# Side-chain substitutions in a minibinder against an AraC effector-binding domain

The target is an AraC effector-binding domain-containing protein from Bacteroidota, possibly represented here by a single domain. The binder is an 88-residue helical miniprotein. All structures and changes in binding are computed, not measured.

Target sequence: MIAKTEIADQNQFFIAGISVRTTNKNGQSAKDIGELWTRFMDENLVEQITDRLSDDTYCAYFDYETDDRGPYTAIFGCKVESLGKIPVGFTGAAIPAGTYKIYYLSGEFPATIGEGWKEIWASDVKRKFTADYDFYEANPKSFEETEARIYVGI

Starting binder sequence: MSIMEKIFEMIKRVKRRFRKRGLYEAEEILSQFGLMLRMSKNDERSAKILKRALKFVKKIQEETGLDLSELIELLEEAIKEYEERIKQ

Predicted structure:
């Protein structure tokens, strides 16, 4: 569930990870994005992103052809300082600077991310479809339920 | 193999069964739990993640009829081990 929201400017940042071109039609993105998660866990890919700035992970959605009804790219990975040293087998993405609506999730992660997006899709938020991303804090200071946030480009 | 290594291997097997049945969201959620466990550096956090994973796996077993008892037993064993470490 969404506990609170805010609107804030975010600086450009970079992700090194693995990516897939997908669509929300016919449940395709659930399959494709699930496979990114499976590879990250099974192959221990975080450890292979040696230039990562932290163990926090991102699932970012970008290069929308039109909007969330068309093709887009998903990348799952870690924040890095630059795209100059992307490891072999990985891809890089620049997530644009801009204004984002930030949704702080409550409840037991990871189940709350899916519920958060369902609320966002049902809402009247005016999305730009430049980029959106999920943020997963690896080792939060407190053990509160909210360990994840959703950033929607507006 | 440590209990955690046994859990990671069993998660891989269970995820393949989920994928075969088109349970893609369940596969993703189980991978998220696995990644959280790999990255956890705190026994209290690990115990909490294990308890959430156990609840999820039991729910999937009930909803689908899949026999997930091996993973359930490993999760229960790991929870007990981590809780003992926390309490000394």
């Amino acid at each position: 569930m969404i506990a609170k929201t805010e609107i804030a400017d975010q600086n450009q940042f970079f992700i090194a990870g693995i990516s897939v071109r997908t669509t929300n039609k016919n449940g395709q993105s659930a399959k494709d994005i699930g496979e990114l998660w499976t590879r990250f866990m099974d192959e221990n890919l975080v450890e292979q992103i040696t230039d990562r700035l932290s163990d926090d992970t991102y699932c970012a959605y970008f290069d929308y052809e039109t909007d969330d009804r068309g093709p887009y790219t998903a990348i799952f990975g870690c924040k890095v300082e630059s795209l100059g040293k992307i490891p072999v087998g990985f891809t890089g993405a620049a997530i644009p600077a801009g204004t984002y609506k930030i949704y702080y999730l409550s409840g037991e992660f990871p189940a709350t991310i899916g519920e958060g997006w369902k609320e966002i899709w049902a809402s009247d938020v005016k999305r730009k479809f430049t980029a959106d991303y999920d943020f997963y804090e690896a080792n939060p200071k407190s053990f509160e339920e909210t360990e994840a946030r959703i950033y929607v480009g507006i | 193999m440590s209990i955690m290594e046994k859990i990671f291997e069993m998660i891989k097997r269970v995820k393949r069964r989920f994928r075969k049945r088109g349970l893609y969201e369940a596969e993703e959620i189980l991978s998220q739990f696995g990644l959280m466990l790999r990255m956890s550096k705190n026994d209290e956090r690990s115990a909490k993640i294990l308890k959430r994973a156990l609840k999820f796996v039991k729910k999937i077993q009930e909803e689908t009829g899949l026999d997930l008892s091996e993973l359930i037993e490993l999760l229960e064993e790991a929870i007990k081990e981590y809780e003992e470490r926390i309490k000394q």

The binder's helix 1 lies against target M41 and D42, while helix 2 crosses target W37, T38, F109 and P110. The following loop reaches target D55 and N139, and helix 3 meets target P140, F143 and E147. Each candidate is built on and compared with the parent sequence, meaning the best design so far. Substitutions always refer to the binder.

## Contacts along helices 2 and 3

I29D replaces a helix 2 isoleucine that only grazes target P110. The change seems to do nothing to predicted binding. The aspartate packs against P110, which offers no charged partner, and the parent sequence is kept.

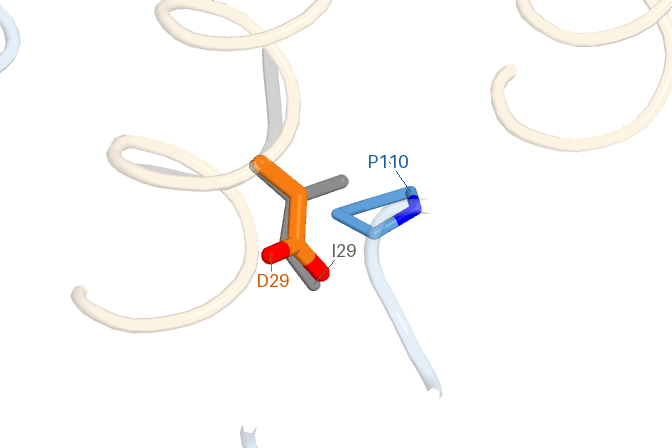
I29D beside target P110, with the old side chain gray, the new one orange and target residues blue. The close-ups each come from a single predicted structure, whose polar contacts are dashed; the discussion ignores those that don't recur across predictions.

R45Y/K87R alters helices 3 and 4. R45 hydrogen-bonds to the backbone of target A138, packs on P140 and F143, and forms a salt bridge with E147, whereas K87 has no stable target contact. Affinity is estimated to be higher, and this candidate becomes the parent sequence. Y45 packs on P140 and hydrogen-bonds to E147, and binder R19 gains a salt bridge with target E35. A ring with a polar tip plausibly suits this partly nonpolar, partly acidic patch. Since R87 also makes no stable contact, Y45 is the likelier cause, though it is not tested alone.

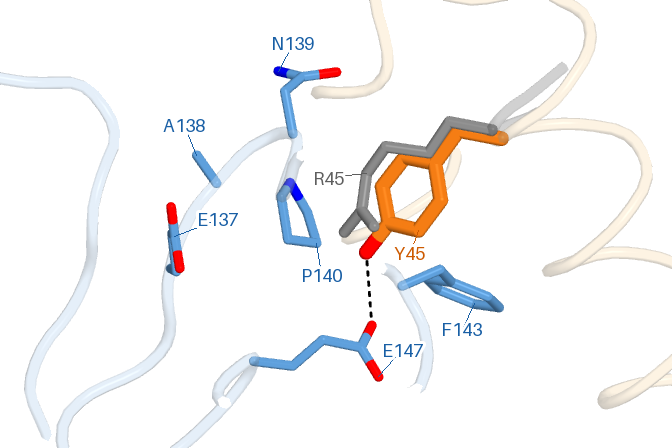
R45Y near target A138, P140, F143 and E147.

M36R/M39Q exchanges two helix 2 methionines. M36 packs on target F109, and M39 packs on V46 and D55 while its backbone bonds to N139. The candidate is probably a better binder, and both substitutions are carried forward. R36 lies against F109 and Y136 and hydrogen-bonds to the E137 backbone. Q39 keeps the N139 bond and adds one to the D55 backbone. Long polar side chains may help by satisfying exposed backbone groups, but the two contributions cannot be separated.

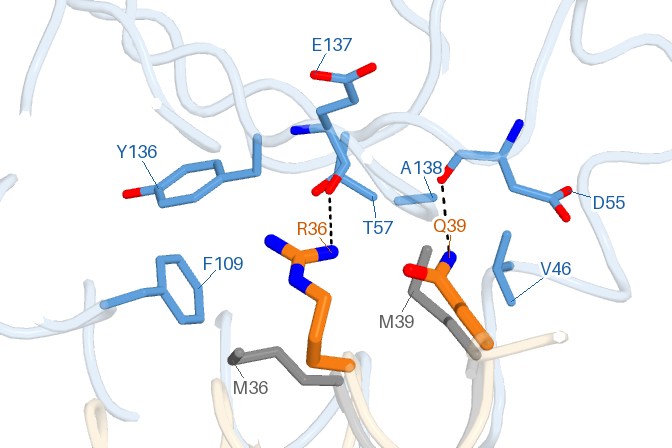
M36R/M39Q among target V46, D55, F109, Y136 and E137.

R36K/R38L changes the new arginine, which spans target F109, Y136 and E137, and a helix 2 neighbor that hydrogen-bonds to the target M41 backbone. Predicted affinity falls sharply, and the pair is discarded. The binder shifts, leaving K36 without a stable contact and L38 against P110. Leucine cannot form the side-chain bond to M41, so a lost anchor may explain the movement, although K36 could also contribute.

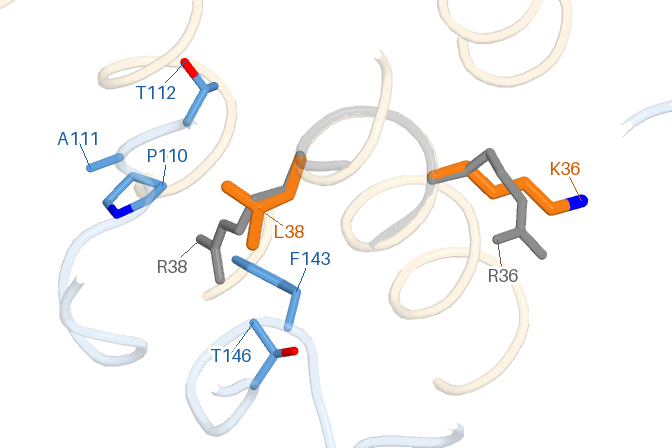
R36K/R38L with the old binder laid onto the new pose, near target P110, A111, T112 and F143.

E27H/Y45F replaces a helix 2 glutamate that hydrogen-bonds to target T38, along with the tyrosine that packs on P140 and F143 and bonds to E147. Here the pair greatly lowers predicted binding and is dropped. No reliable bound arrangement emerges. Phenylalanine lacks the hydroxyl that reaches E147, but without dependable contacts the loss cannot be assigned to either substitution.

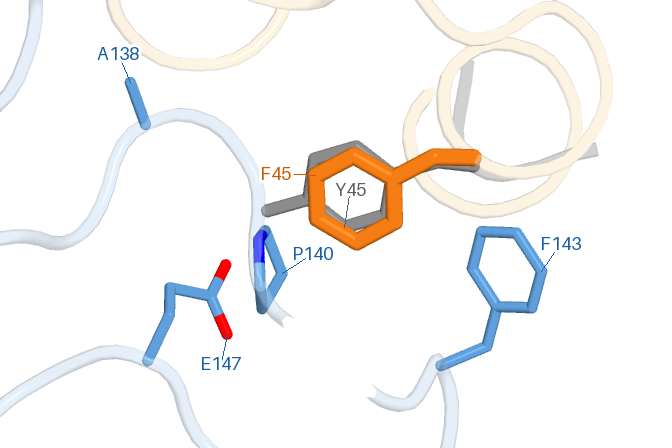
Y45F with target A138, P140, F143 and E147.

## The loop and its flanking helices

R36Q/K41Y changes the arginine against target F109, Y136 and E137, and a loop lysine that packs on N139 and bonds to it through the backbone. The pair seems to leave predicted binding unchanged and is not adopted. Q36 retains only the F109 packing, while Y41 preserves both N139 contacts. Unless the effects cancel, the longer reach of R36 is dispensable.

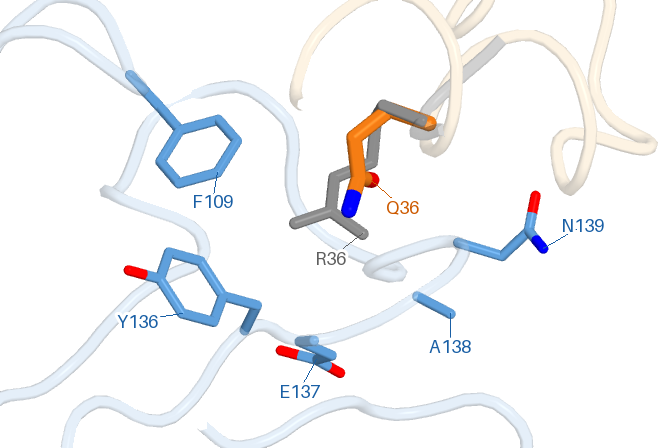
R36Q near target F109, Y136 and E137.

R52I removes a helix 3 salt bridge with target E147. Affinity is estimated to be close to that of the parent sequence, which is retained. I52 packs on target E108 and F143, perhaps making up for an ion pair that contributed little.

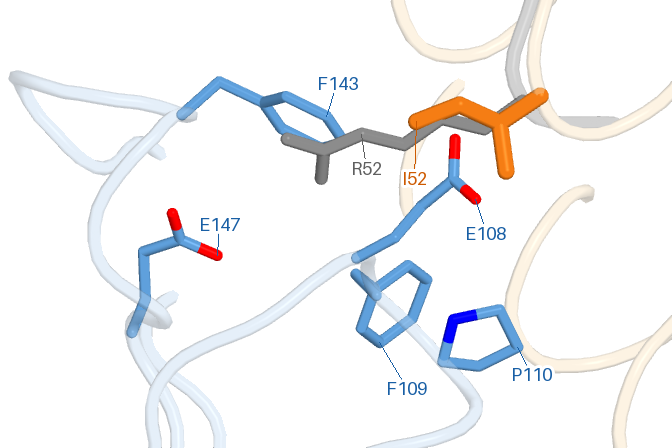
R52I near target E108, F143 and E147.

K41R lengthens the basic loop residue that packs on and bonds to target N139. This is probably a neutral change for binding and is not kept. R41 forms a salt bridge with target D55 but gives up the N139 contacts, an apparently even trade.

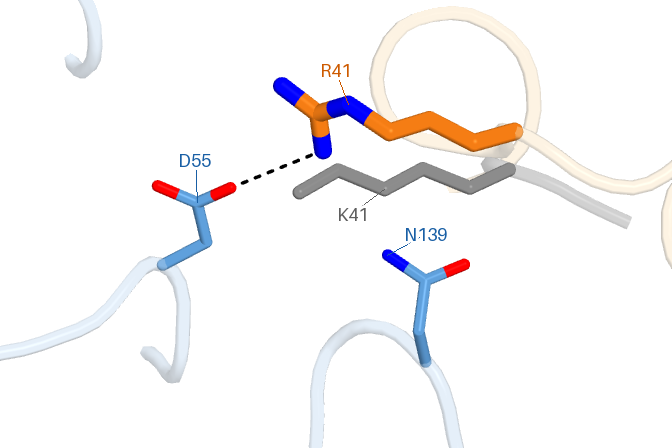
K41R with target D55 and N139.

E25P/K41Y replaces a helix 2 glutamate that brushes target A30, together with the lysine at N139. Predicted affinity decreases, so the parent sequence stands. P25 makes no stable contact, Y41 packs on N139 without the backbone bond, and binder Y45 loses its bond to target E147. Because K41Y is tolerated alongside R36Q, suspicion falls on the proline, which can distort a helix.

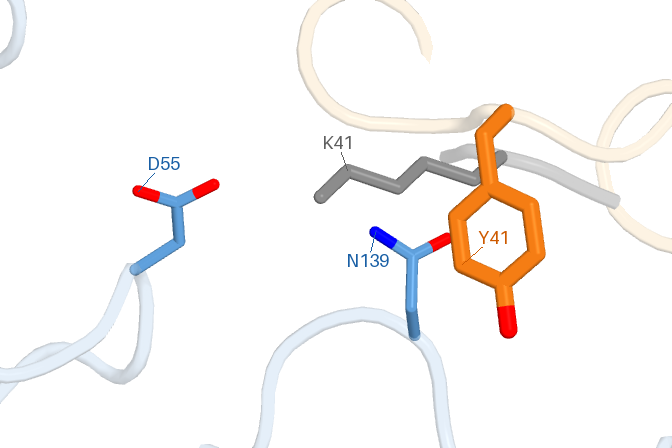
K41Y with target D55 and N139.

K12V/S40I changes a helix 1 lysine that packs on target D42 and a loop serine in slight contact with N139. Here predicted binding drops steeply, and neither substitution is kept. V12 still packs on D42, but I40 has no stable contact. Binder Q39 and K41 lose their backbone bonds to N139, and R38 loses its bond to target M41. A bulky, branched residue may reshape the loop, though removing a positive charge beside D42 could also matter.

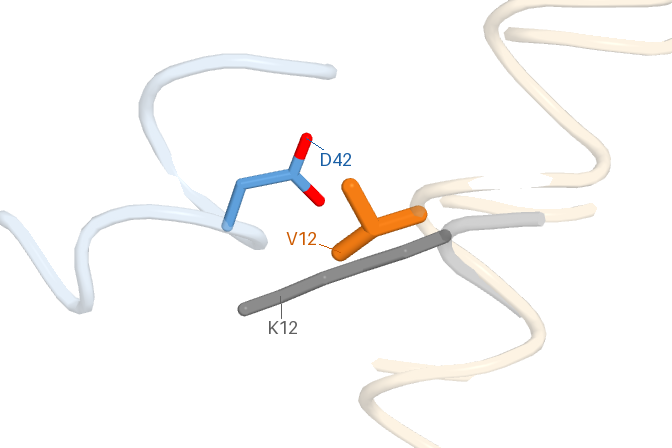
K12V beside target D42.

E44M/Y45W alters adjacent helix 3 residues. E44 has no stable contact, while Y45 packs on target P140, F143 and E147 and hydrogen-bonds to the last. The change seems neutral for predicted binding and is set aside. M44 grazes F143, and W45 packs on P140 and F143 without the E147 bond. The loop's backbone bonds to N139 also disappear, while binder K48 gains a salt bridge with target E144 and R52 bonds to the F143 backbone. Neither the tyrosine hydroxyl nor the N139 bonds therefore appear indispensable when other contacts form.

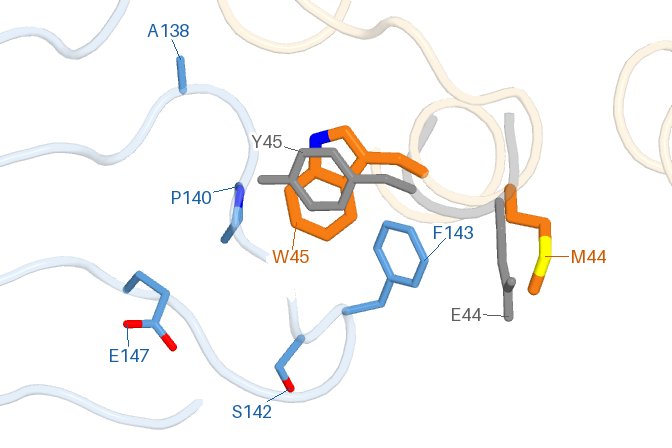
E44M/Y45W near target P140, F143 and E147.

## The target helix from A30 to T38 and other flanking contacts

R19H/K48E replaces a helix 1 arginine that bonds to the target K31 backbone and a helix 3 lysine that packs on F143. Affinity is estimated to be lower, and the parent sequence remains. H19 only skims K31 and E35. E48 still packs on F143 but brings a negative charge close to target E108. Shorter reach and charge repulsion are both plausible causes.

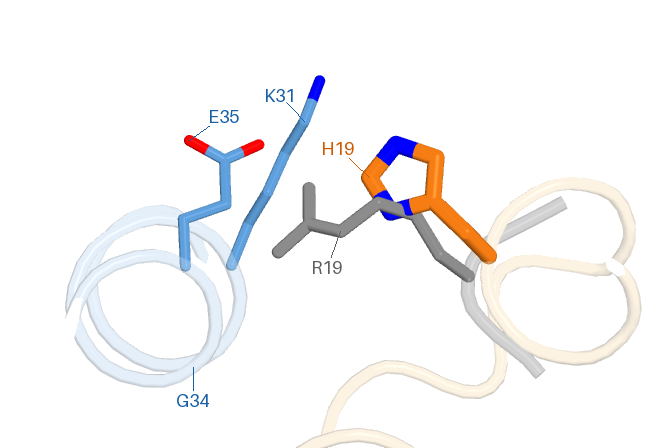
R19H near target K31, G34 and E35.

E25Q/K41R neutralizes the glutamate that brushes target A30 and again changes the lysine at N139. The candidate probably binds about as well as the parent sequence and does not replace it. Q25 has no stable contact, and R41 forms the D55 salt bridge while keeping the N139 backbone bond. Even with both contacts present, the ion pair brings no evident benefit.

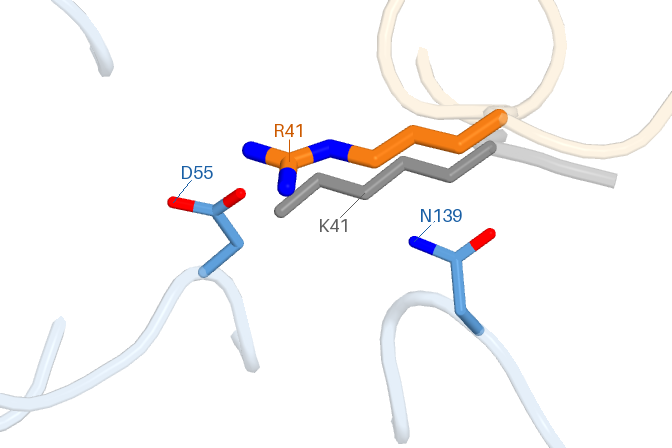
K41R alongside target D55 and N139.

E28S/S31A shrinks two helix 2 residues that pack on target W37, with E28 hydrogen-bonding to W37 and S31 to T38. Predicted affinity is maintained, and the pair is not adopted. S28 only grazes G34 and W37, while A31 packs on W37 and T38. Binder E27 also loses its T38 bond, but helix 1 gains contacts with target E35, T38 and M41. Packing appears able to stand in for these hydrogen bonds.

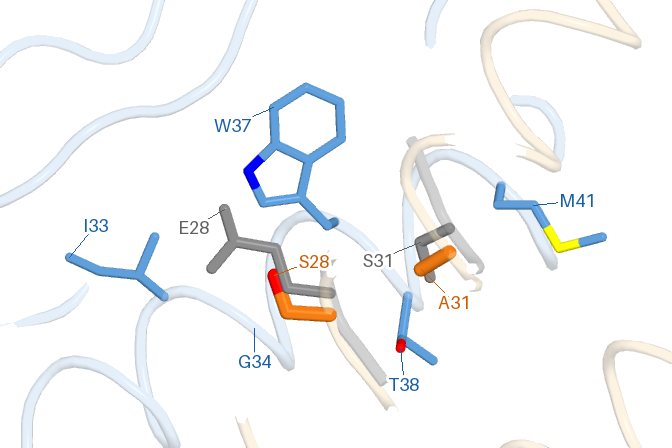
E28S/S31A near target G34, W37 and T38.

E27M replaces the helix 2 glutamate that hydrogen-bonds to target T38. Here the substitution raises predicted binding and enters the parent sequence. M27 touches G34, E35 and T38 only lightly, so its own contacts hardly explain the gain. However, binder R19 exchanges its K31 backbone bond for a salt bridge with E35, K15 packs on T38, and N42 packs on F143. Removing a negative charge near target E35 may be the benefit. Histidine also removes that charge, so the earlier E27H/Y45F result may reflect its ring or the accompanying phenylalanine.

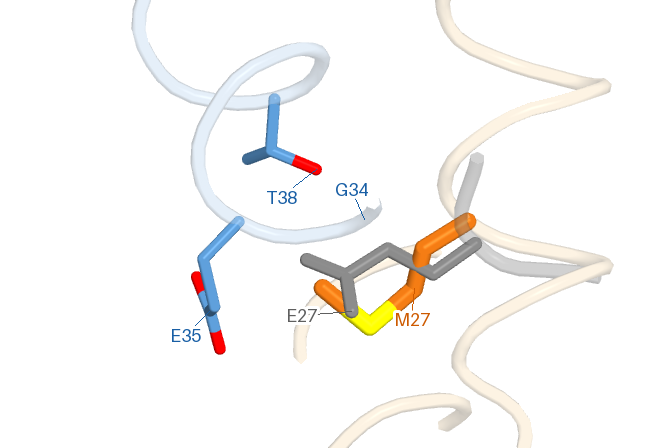
E27M beside target G34, E35 and T38.

R52I is tested on this new parent sequence, where R52 only skims target E108, F109, F143 and E147. The change again seems to do nothing to predicted binding and is not kept. I52 lightly touches E108 and F109, consistent with a peripheral position.

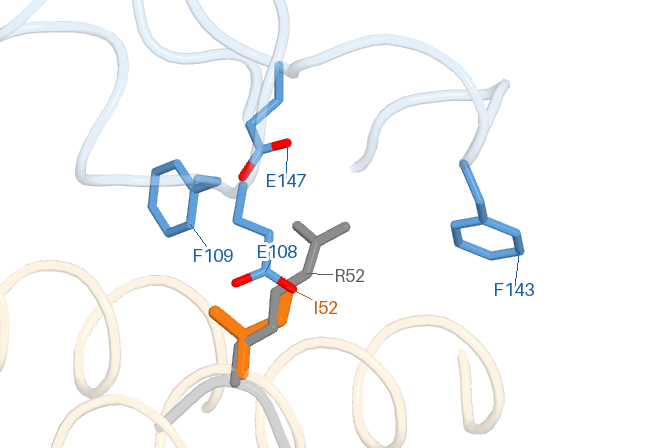
R52I near target E108, F109, F143 and E147.

## The complex and the target's preferences

The best design carries E27M/M36R/M39Q/R45Y/K87R. It is predicted to bind far better than the starting design, and its interface is modelled with confidence.

Final binder sequence: MSIMEKIFEMIKRVKRRFRKRGLYEAMEILSQFGLRLRQSKNDEYSAKILKRALKFVKKIQEETGLDLSELIELLEEAIKEYEERIRQ

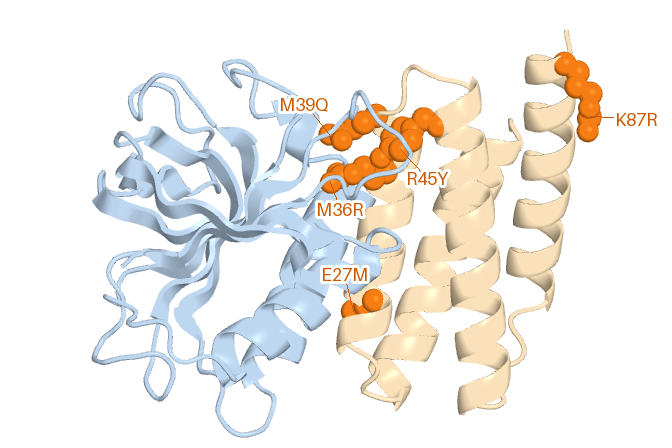
The whole final complex, with the target pale blue, the binder pale orange and side chains that differ from the start as orange spheres.

Helix 2 carries much of the modelled interface, with binder positions 28, 29, 31, 32, 33 and 36 covering target W37, F109 and P110. The predictions favor long polar side chains at 36 and 39, an arginine at 38 that reaches the target M41 backbone, and tyrosine at 45 against P140, F143 and E147, with tryptophan tolerated alongside M44. Methionine is preferred to glutamate at 27. Basic residues at binder positions 12, 15 and 19 complement target D42 and E35. Positions 29, 41 and 52 accept varied chemistry, and 28 and 31 tolerate smaller residues.

The predictions argue against proline at 25, a branched hydrophobic residue at 40, leucine at 38 and an acid at 48, near target E108. They also counsel caution with shorter replacements for K12 and R19, with lysine at 36 and with the E27H/Y45F combination. Each of these warnings comes from paired substitutions, so the individual effects remain inferred.